# A nanobody against ribosomal protein S18 of Ignicoccus

The surface covered by this nanobody comprised the exposed edge of a β-strand, the helix beside it and the loop leading into that helix. It belonged to a protein annotated as 30S ribosomal protein S18 from Ignicoccus, possibly a single domain of it.

Target sequence: MLSHIILHYDTSIVALIGDEIVGYAFSAVEVKRGKRCIHLLNIAVDPKFQGIGIGKAMLERIVEIACEKGIDCIVLEVSVANQRAIKFYEANGFKKVDLLKNYYPWGEDAYLMIRNIVKCRA

Starting nanobody: QVQLQESGGGLVQAGGSLRLSCAASGTTFGIVAMGWYRQAPGKEREFVATINDGGSTNYADSVKGRFTISRDNAKNTVYLQMNSLKPEDTAVYYCAVLRLIRGRITEFYLYWGQGTQVTVSS

Predicted starting complex, target first:
Amino acid sequence: MLSHIILHYDTSIVALIGDEIVGYAFSAVEVKRGKRCIHLLNIAVDPKFQGIGIGKAMLERIVEIACEKGIDCIVLEVSVANQRAIKFYEANGFKKVDLLKNYYPWGEDAYLMIRNIVKCRA
Amino acid sequence: QVQLQESGGGLVQAGGSLRLSCAASGTTFGIVAMGWYRQAPGKEREFVATINDGGSTNYADSVKGRFTISRDNAKNTVYLQMNSLKPEDTAVYYCAVLRLIRGRITEFYLYWGQGTQVTVSS
Repeated sequence: MLSHIILHYDTSIVALIGDEIVGYAFSAVEVKRGKRCIHLLNIAVDPKFQGIGIGKAMLERIVEIACEKGIDCIVLEVSVANQRAIKFYEANGFKKVDLLKNYYPWGEDAYLMIRNIVKCRA
Repeated sequence: QVQLQESGGGLVQAGGSLRLSCAASGTTFGIVAMGWYRQAPGKEREFVATINDGGSTNYADSVKGRFTISRDNAKNTVYLQMNSLKPEDTAVYYCAVLRLIRGRITEFYLYWGQGTQVTVSS
């Protein structure tokens, strides 16, 4: 069966030095728990360039996009073992709302985390 | 594109102070964060401090309480007040700027200055 990959370029982000990609975020709009949400599929910043806030800036841009599209939340899954990522998301308004047992192919659990979009300002 | 001009480096005795400045010019629309990195001889470039366009700051643990970052938005200029300097602070200090471009895909660009030498004698 042919798999369809839907590229959501309007919710995707790259971070660059010259032509070199040093960070990115991939996301898609989905219905999750009865709400339209941006599903953050992956976000990464090259360790050499962490510190200046690329990750936080990408999340804030995703919030802007959510506001522009009338979207209710941002949702993601994160490994229960990835304490650094969990702390990063919590510092950026995400809350754990579920535990997804055996979420990953290797049997690891994930937290489902959500940030609700409550107020939008230009 | 973005041009960065650092100033304020020099030679100082341990316990002394220096204030670094970095002025951004050229295409300065969309600057969302400004900050400082440093590179000592034989070492990797490391994060020092950042300030975003909302005034939120972050510091490397090694400089907390001694260094203060500030920003003059009207001048597109970031400052680093470095107090209680130690020989371990000896490095080339690089200004860094993160610029957001809201195109069809969202792009963040990271720009570097040329660096200014800070030397702390014991």

Structures and outcomes were computed rather than measured, with every effect resting on how a prediction model scored the interface. Numbering runs sequentially along each chain, without an antibody scheme.

In the starting model, the binder's CDR3 paired with the target strand through backbone hydrogen bonds to S12, V14 and L16. Framework residues Y37, F47 and W112 of the binder, with T50 of CDR2, met the target loop from F49 to I52. Each step altered the template, meaning the best design so far, and was compared with it.

## CDR3 between strand and helix

Step 1, R102W/T106S/F108W, was predicted to weaken binding greatly. The model could not place the variant reliably, so new contacts could not be read. In the template, binder R102 formed a salt bridge with target E64, and F108 lay between strand and helix against target I13, A15, A57, M58 and R61. Tryptophan at 102 removed the charge, and at 108 it may have been too bulky.

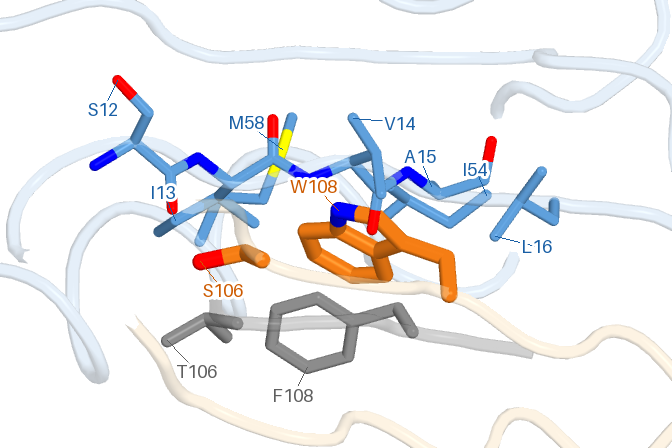
F108W and T106S, laid onto the template's pose near target I13, A15 and M58, with old side chains gray, new ones orange and target residues blue. Only one of the repeated predictions is pictured each time, with dashes for its possible hydrogen bonds; a bond that most other predictions lack is treated as absent in the text.

In step 2, R104I/F108T proved far inferior by the score, again without a trustworthy pose. Binder R104 had rested against target Y9. Threonine at 108 is short, polar and β-branched, and plausibly suited the largely nonpolar groove poorly, although its effect could not be separated from that of R104I.

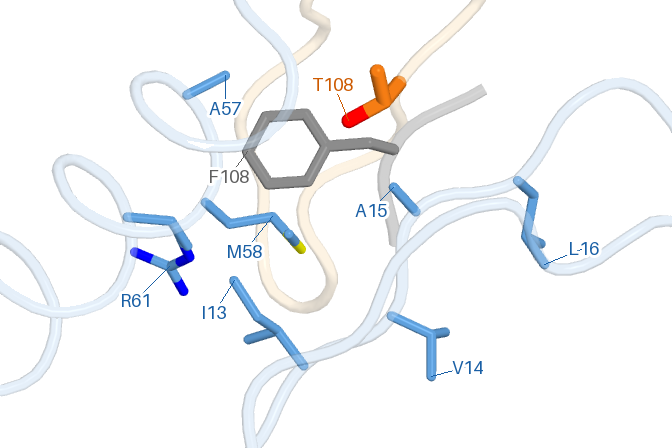
F108T beside target I13, A15, A57, M58 and R61.

R102G/F108L/L110R, in step 3, was predicted to be severely damaging, and the binder's position became uncertain. Its L110 had lain among target I17, F49 and I52, a hydrophobic setting unfavorable to a charged arginine. Glycine at 102 also gave up the salt bridge. Either could have been responsible, leaving the worth of leucine at 108 open.

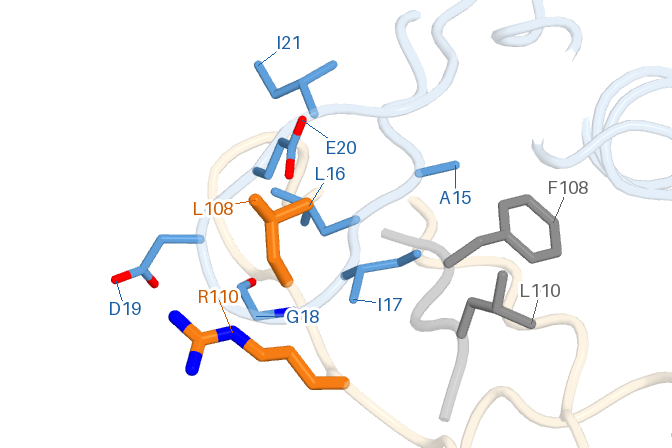
F108L and L110R, overlaid on the template's pose near target A15, L16 and I17.

Step 4 introduced L100N/R102K/T106I and scored far below the template, with no dependable arrangement of the chains. Binder L100, R102 and T106 had all touched R61 on the target helix. Lysine kept the positive charge, but asparagine made a nonpolar contact polar, and isoleucine removed a hydroxyl that probably supplied the hydrogen bond to R61.

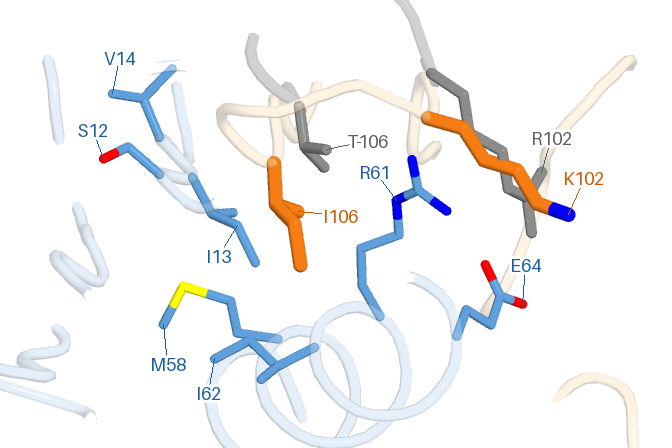
T106I and R102K, placed on the template's pose near target I13, R61 and E64.

## The other face of the strand, and CDR1

A large loss of binding was predicted for E107W/Y109D in step 5, and no convincing complex emerged. Side chains alternate along a strand, so these two pointed away from binder F108. E107 had covered target V14 and L16, and Y109 also lay on L16. A short, charged aspartate would replace that aromatic cover poorly, though the large tryptophan may have contributed.

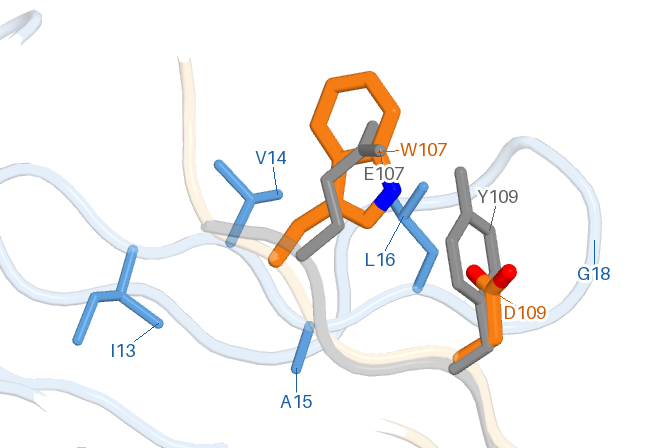
E107W and Y109D opposite target V14 and L16.

Step 6, A33F/Y109V, was likewise far inferior by the score and gave no reliable pose. Binder A33, in CDR1, had only grazed target I52, and a phenyl ring there may have crowded the loop. Valine at 109 offered less surface to target L16 than tyrosine had. The starting design remained the template.

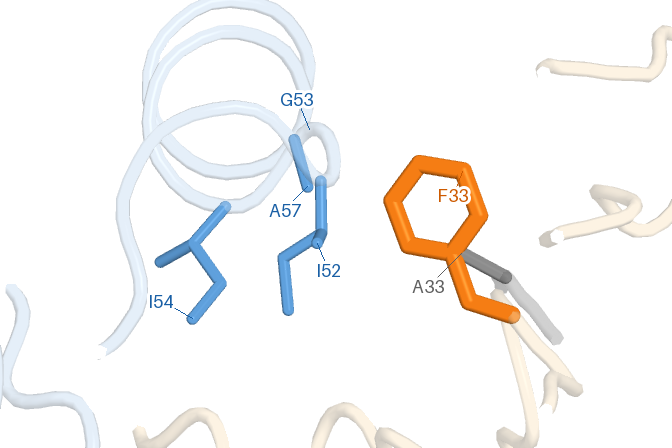
A33F near target I52, G53, I54 and A57.

## The groove and its borders

The pair I105V/F108L in step 7 was predicted to strengthen binding and became the template. Binder 105 exchanged its contact with target S12 for one with Y9. L108 kept the backbone bonds to target V14 and L16 and touched A15 and A57, but no longer I13, M58 or R61. Fewer contacts thus accompanied a better result, perhaps because the smaller side chains let the strands settle together more easily. Leucine at 108 was evidently not enough by itself to explain the loss in step 3.

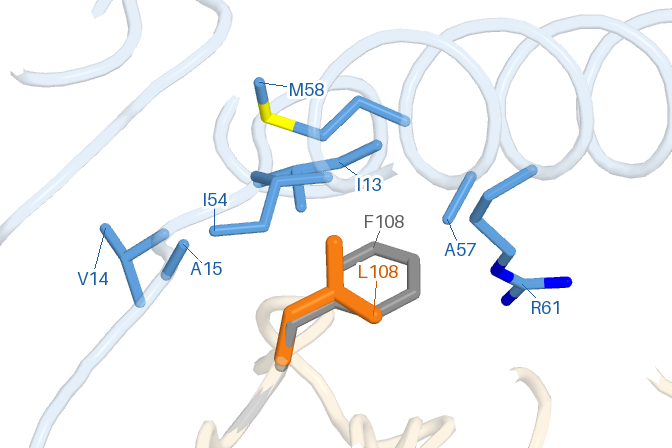
F108L among target I13, A15, I54, A57 and M58.

With T50L/T106S, step 8 was plainly inferior by the score. Binder T50 had hydrogen-bonded to the backbone of target I52, whereas leucine, lacking a hydroxyl, merely brushed I52 and G53. Binder Y37 also lost its bond to the backbone of target Q50. Because S106 retained all the contacts of threonine, position 50 was the likelier cause.

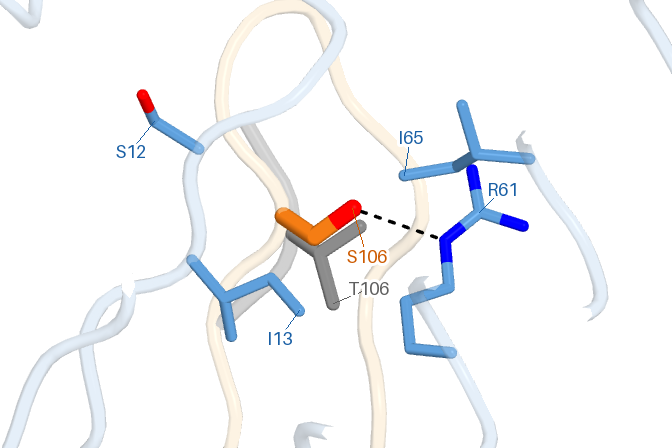
T106S beside target S12, I13 and R61.

Step 9, R104P/E107R, was predicted to be advantageous, and both changes were carried forward. Binder P104 still lay against target Y9, while R107 kept L16 but let go of V14. Elsewhere, binder Y37 gained a hydrogen bond to the backbone of target F49, F47 reached target I52, and L108 reached target I54. Proline may have stiffened the turn preceding the paired strand. The arginine made no salt bridge, so the contacts did not explain any benefit from reversing the charge.

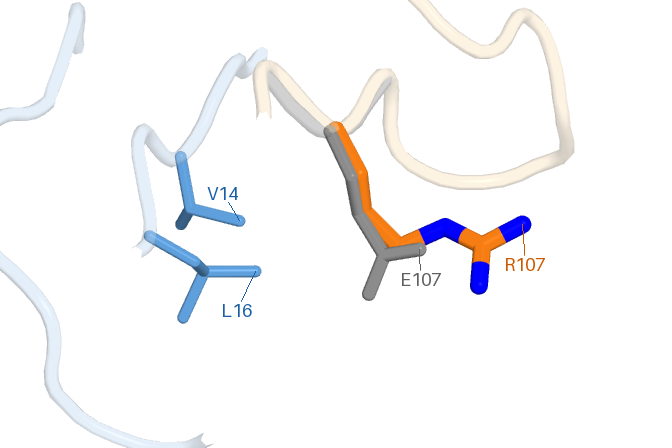
E107R next to target V14 and L16.

L100I/R107I, in step 10, was predicted to be tolerated, scoring about level with the template, which stayed in place. The binder's new isoleucines preserved the contacts with target R61 and L16, respectively. Binder L108 traded target I54 for I13 and M58. The result suggested that position 107 could serve through its hydrocarbon portion, without a positive charge.

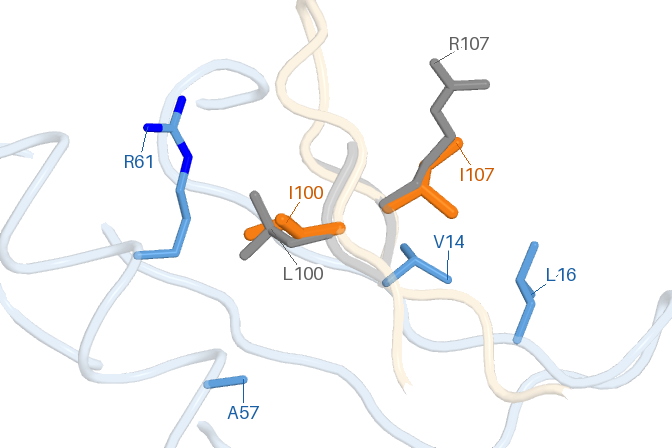
R107I and L100I with target V14, L16, A57 and R61.

## Along the paired strand

Step 11 made V105D/L108Q/L110V and was predicted to weaken binding sharply. The nanobody adopted a different pose, in which D105 and Q108 had no lasting contact and V110 only skimmed target G18 and D19. The backbone bonds from binder 108 and 110 were gone. Polar groups facing target Y9 and the groove, together with a shorter side chain at 110, probably removed the nonpolar packing that held the strand in register.

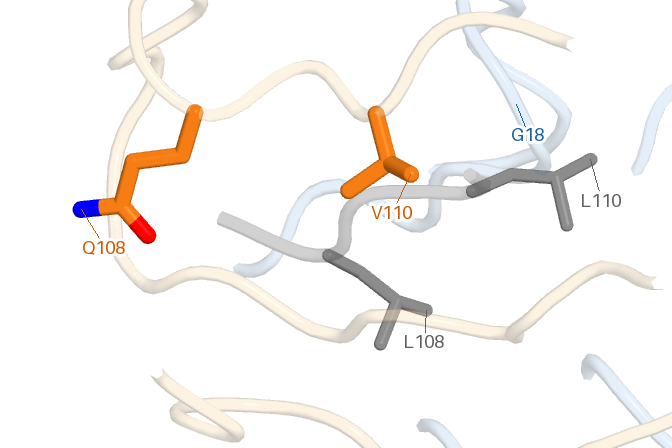
L108Q and L110V near target G18, with the earlier binder laid onto the variant's pose.

By the score, V105I/L108Y/Y109Q in step 12 was much inferior, and the model found no pose it could trust. Isoleucine at 105 had been compatible with the starting complex, so the other changes were more suspect. Tyrosine at 108 would bring a hydroxyl into the groove near target A15 and A57, and glutamine at 109 took the aromatic ring off target L16.

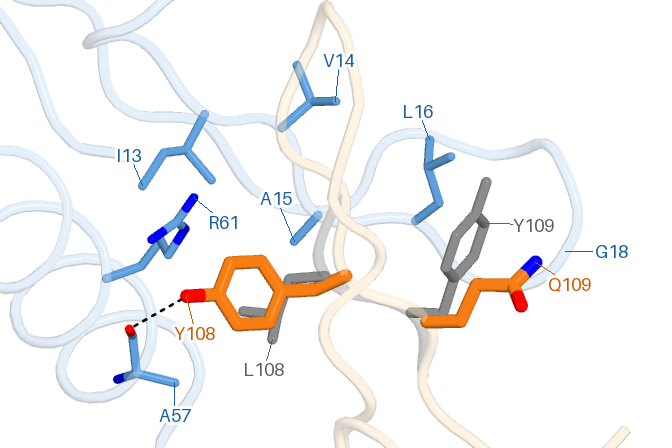
L108Y and Y109Q facing target A15, L16 and A57.

## The helix face and the CDR3 turn

In step 13, F29S/G54D/T106S was superior by the score and supplied the next template. Binder G54, in CDR2, had made no lasting contact, but D54 formed a salt bridge with K56 on the target helix, and binder N52 came to rest against the same lysine. Position 29 stayed clear of the target, and S106 reproduced threonine's contacts. The new charge pair was the most plausible source of the gain, although it was not tested alone.

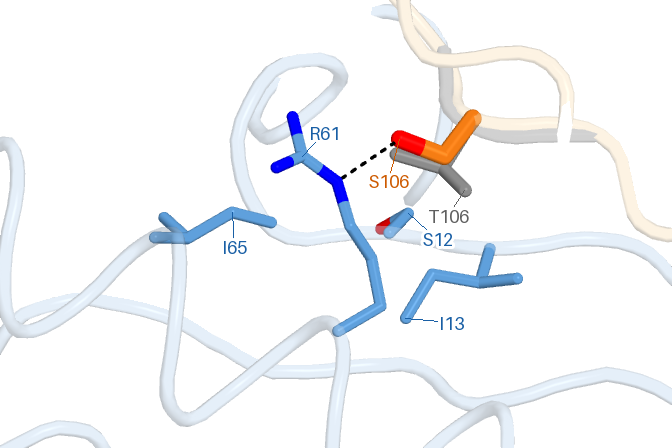
T106S with target S12, I13, R61 and I65.

Step 14, A96H/P104F/S106T, was predicted to be strongly damaging. Binder A96, at the base of CDR3, had scarcely reached target I52. Histidine pressed against it, while binder T50 lost both its packing and its hydrogen bond there, and Y37 lost its bond to target F49. F104 still touched target Y9 but lacked the backbone bond that P104 by then made with target D10. Threonine had served at 106 before, so crowding at the target loop or an altered CDR3 turn was the likelier explanation.

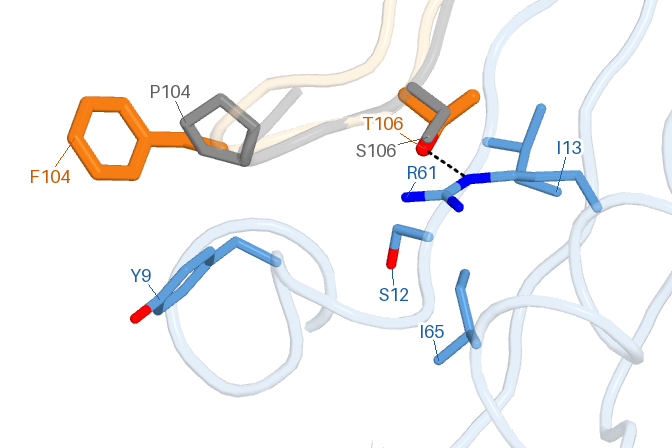
S106T and P104F near target Y9, S12, I13 and R61.

For S106Y/L110F, step 15 predicted much weaker binding, even though both rings found new partners. Binder Y106 reached target I65 and hydrogen-bonded to E68, and F110 added target I52 and I54. However, position 106 lost its backbone bond to target S12 and its hydrogen bond to R61, and binder N58 lost a bond to the backbone of target G51. The larger side chains appeared to gain their contacts at the expense of the existing fit.

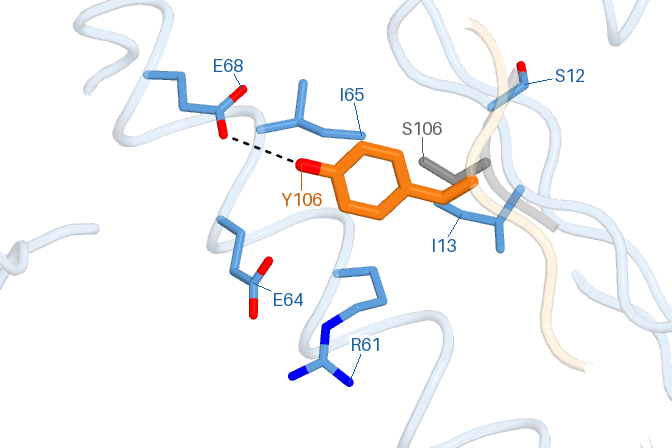
S106Y among target S12, I13, R61, I65 and E68.

Step 16, G103S/R107K, left predicted binding essentially unchanged and was not adopted. Binder S103 remained at the fringe of target R61, as glycine had, and K107 lay on target L16 like the arginine before it. Binder V105 shifted from target I5 to V14. Both changed positions seemed to accommodate modest substitutions.

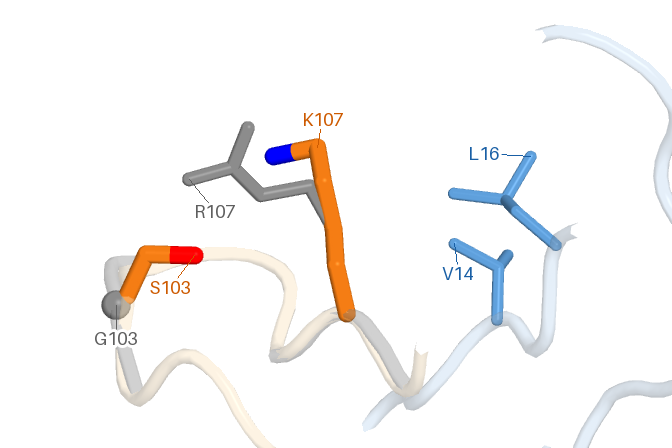
R107K and G103S, with target V14 and L16.

## The interface as a whole

The best design was the template from step 13, carrying F29S/G54D/R104P/I105V/T106S/E107R/F108L. Its interface was modelled with confidence, and it was far superior to the start by the score.

Final nanobody: QVQLQESGGGLVQAGGSLRLSCAASGTTSGIVAMGWYRQAPGKEREFVATINDDGSTNYADSVKGRFTISRDNAKNTVYLQMNSLKPEDTAVYYCAVLRLIRGPVSRLYLYWGQGTQVTVSS

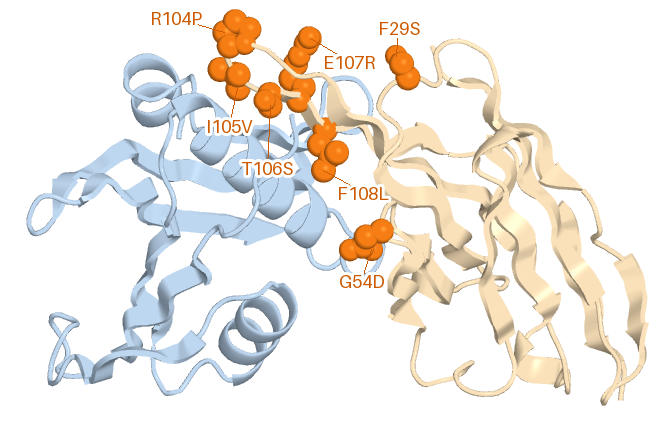
The whole final complex, with the target pale blue, the binder pale orange and the side chains that differ from the start as orange spheres.

The predictions favored a CDR3 that paired its backbone, at binder 106, 108 and 110, with target S12, V14 and L16. They preferred a small hydroxyl-bearing residue at 106, serine or threonine, and leucine at both 108 and 110, facing the groove and the patch at target I17 and F49. Proline at 104 and valine at 105 suited the region around target Y9. Arginine, lysine and isoleucine scored similarly at 107, whereas every variant that replaced Y109 or R102 fared badly, always alongside other changes.

Around the helix, the favored design paired charges, binder D54 with target K56 and binder R102 with target E64. At the target loop, it kept the backbone-directed hydrogen bonds of binder Y37, T50 and N58, with small residues at 33 and 96. Although no change was tested singly, the predictions argued against polar or charged groups at 105, 108 and 110, and against added bulk at 106, 108 or 110, even where it created more contacts.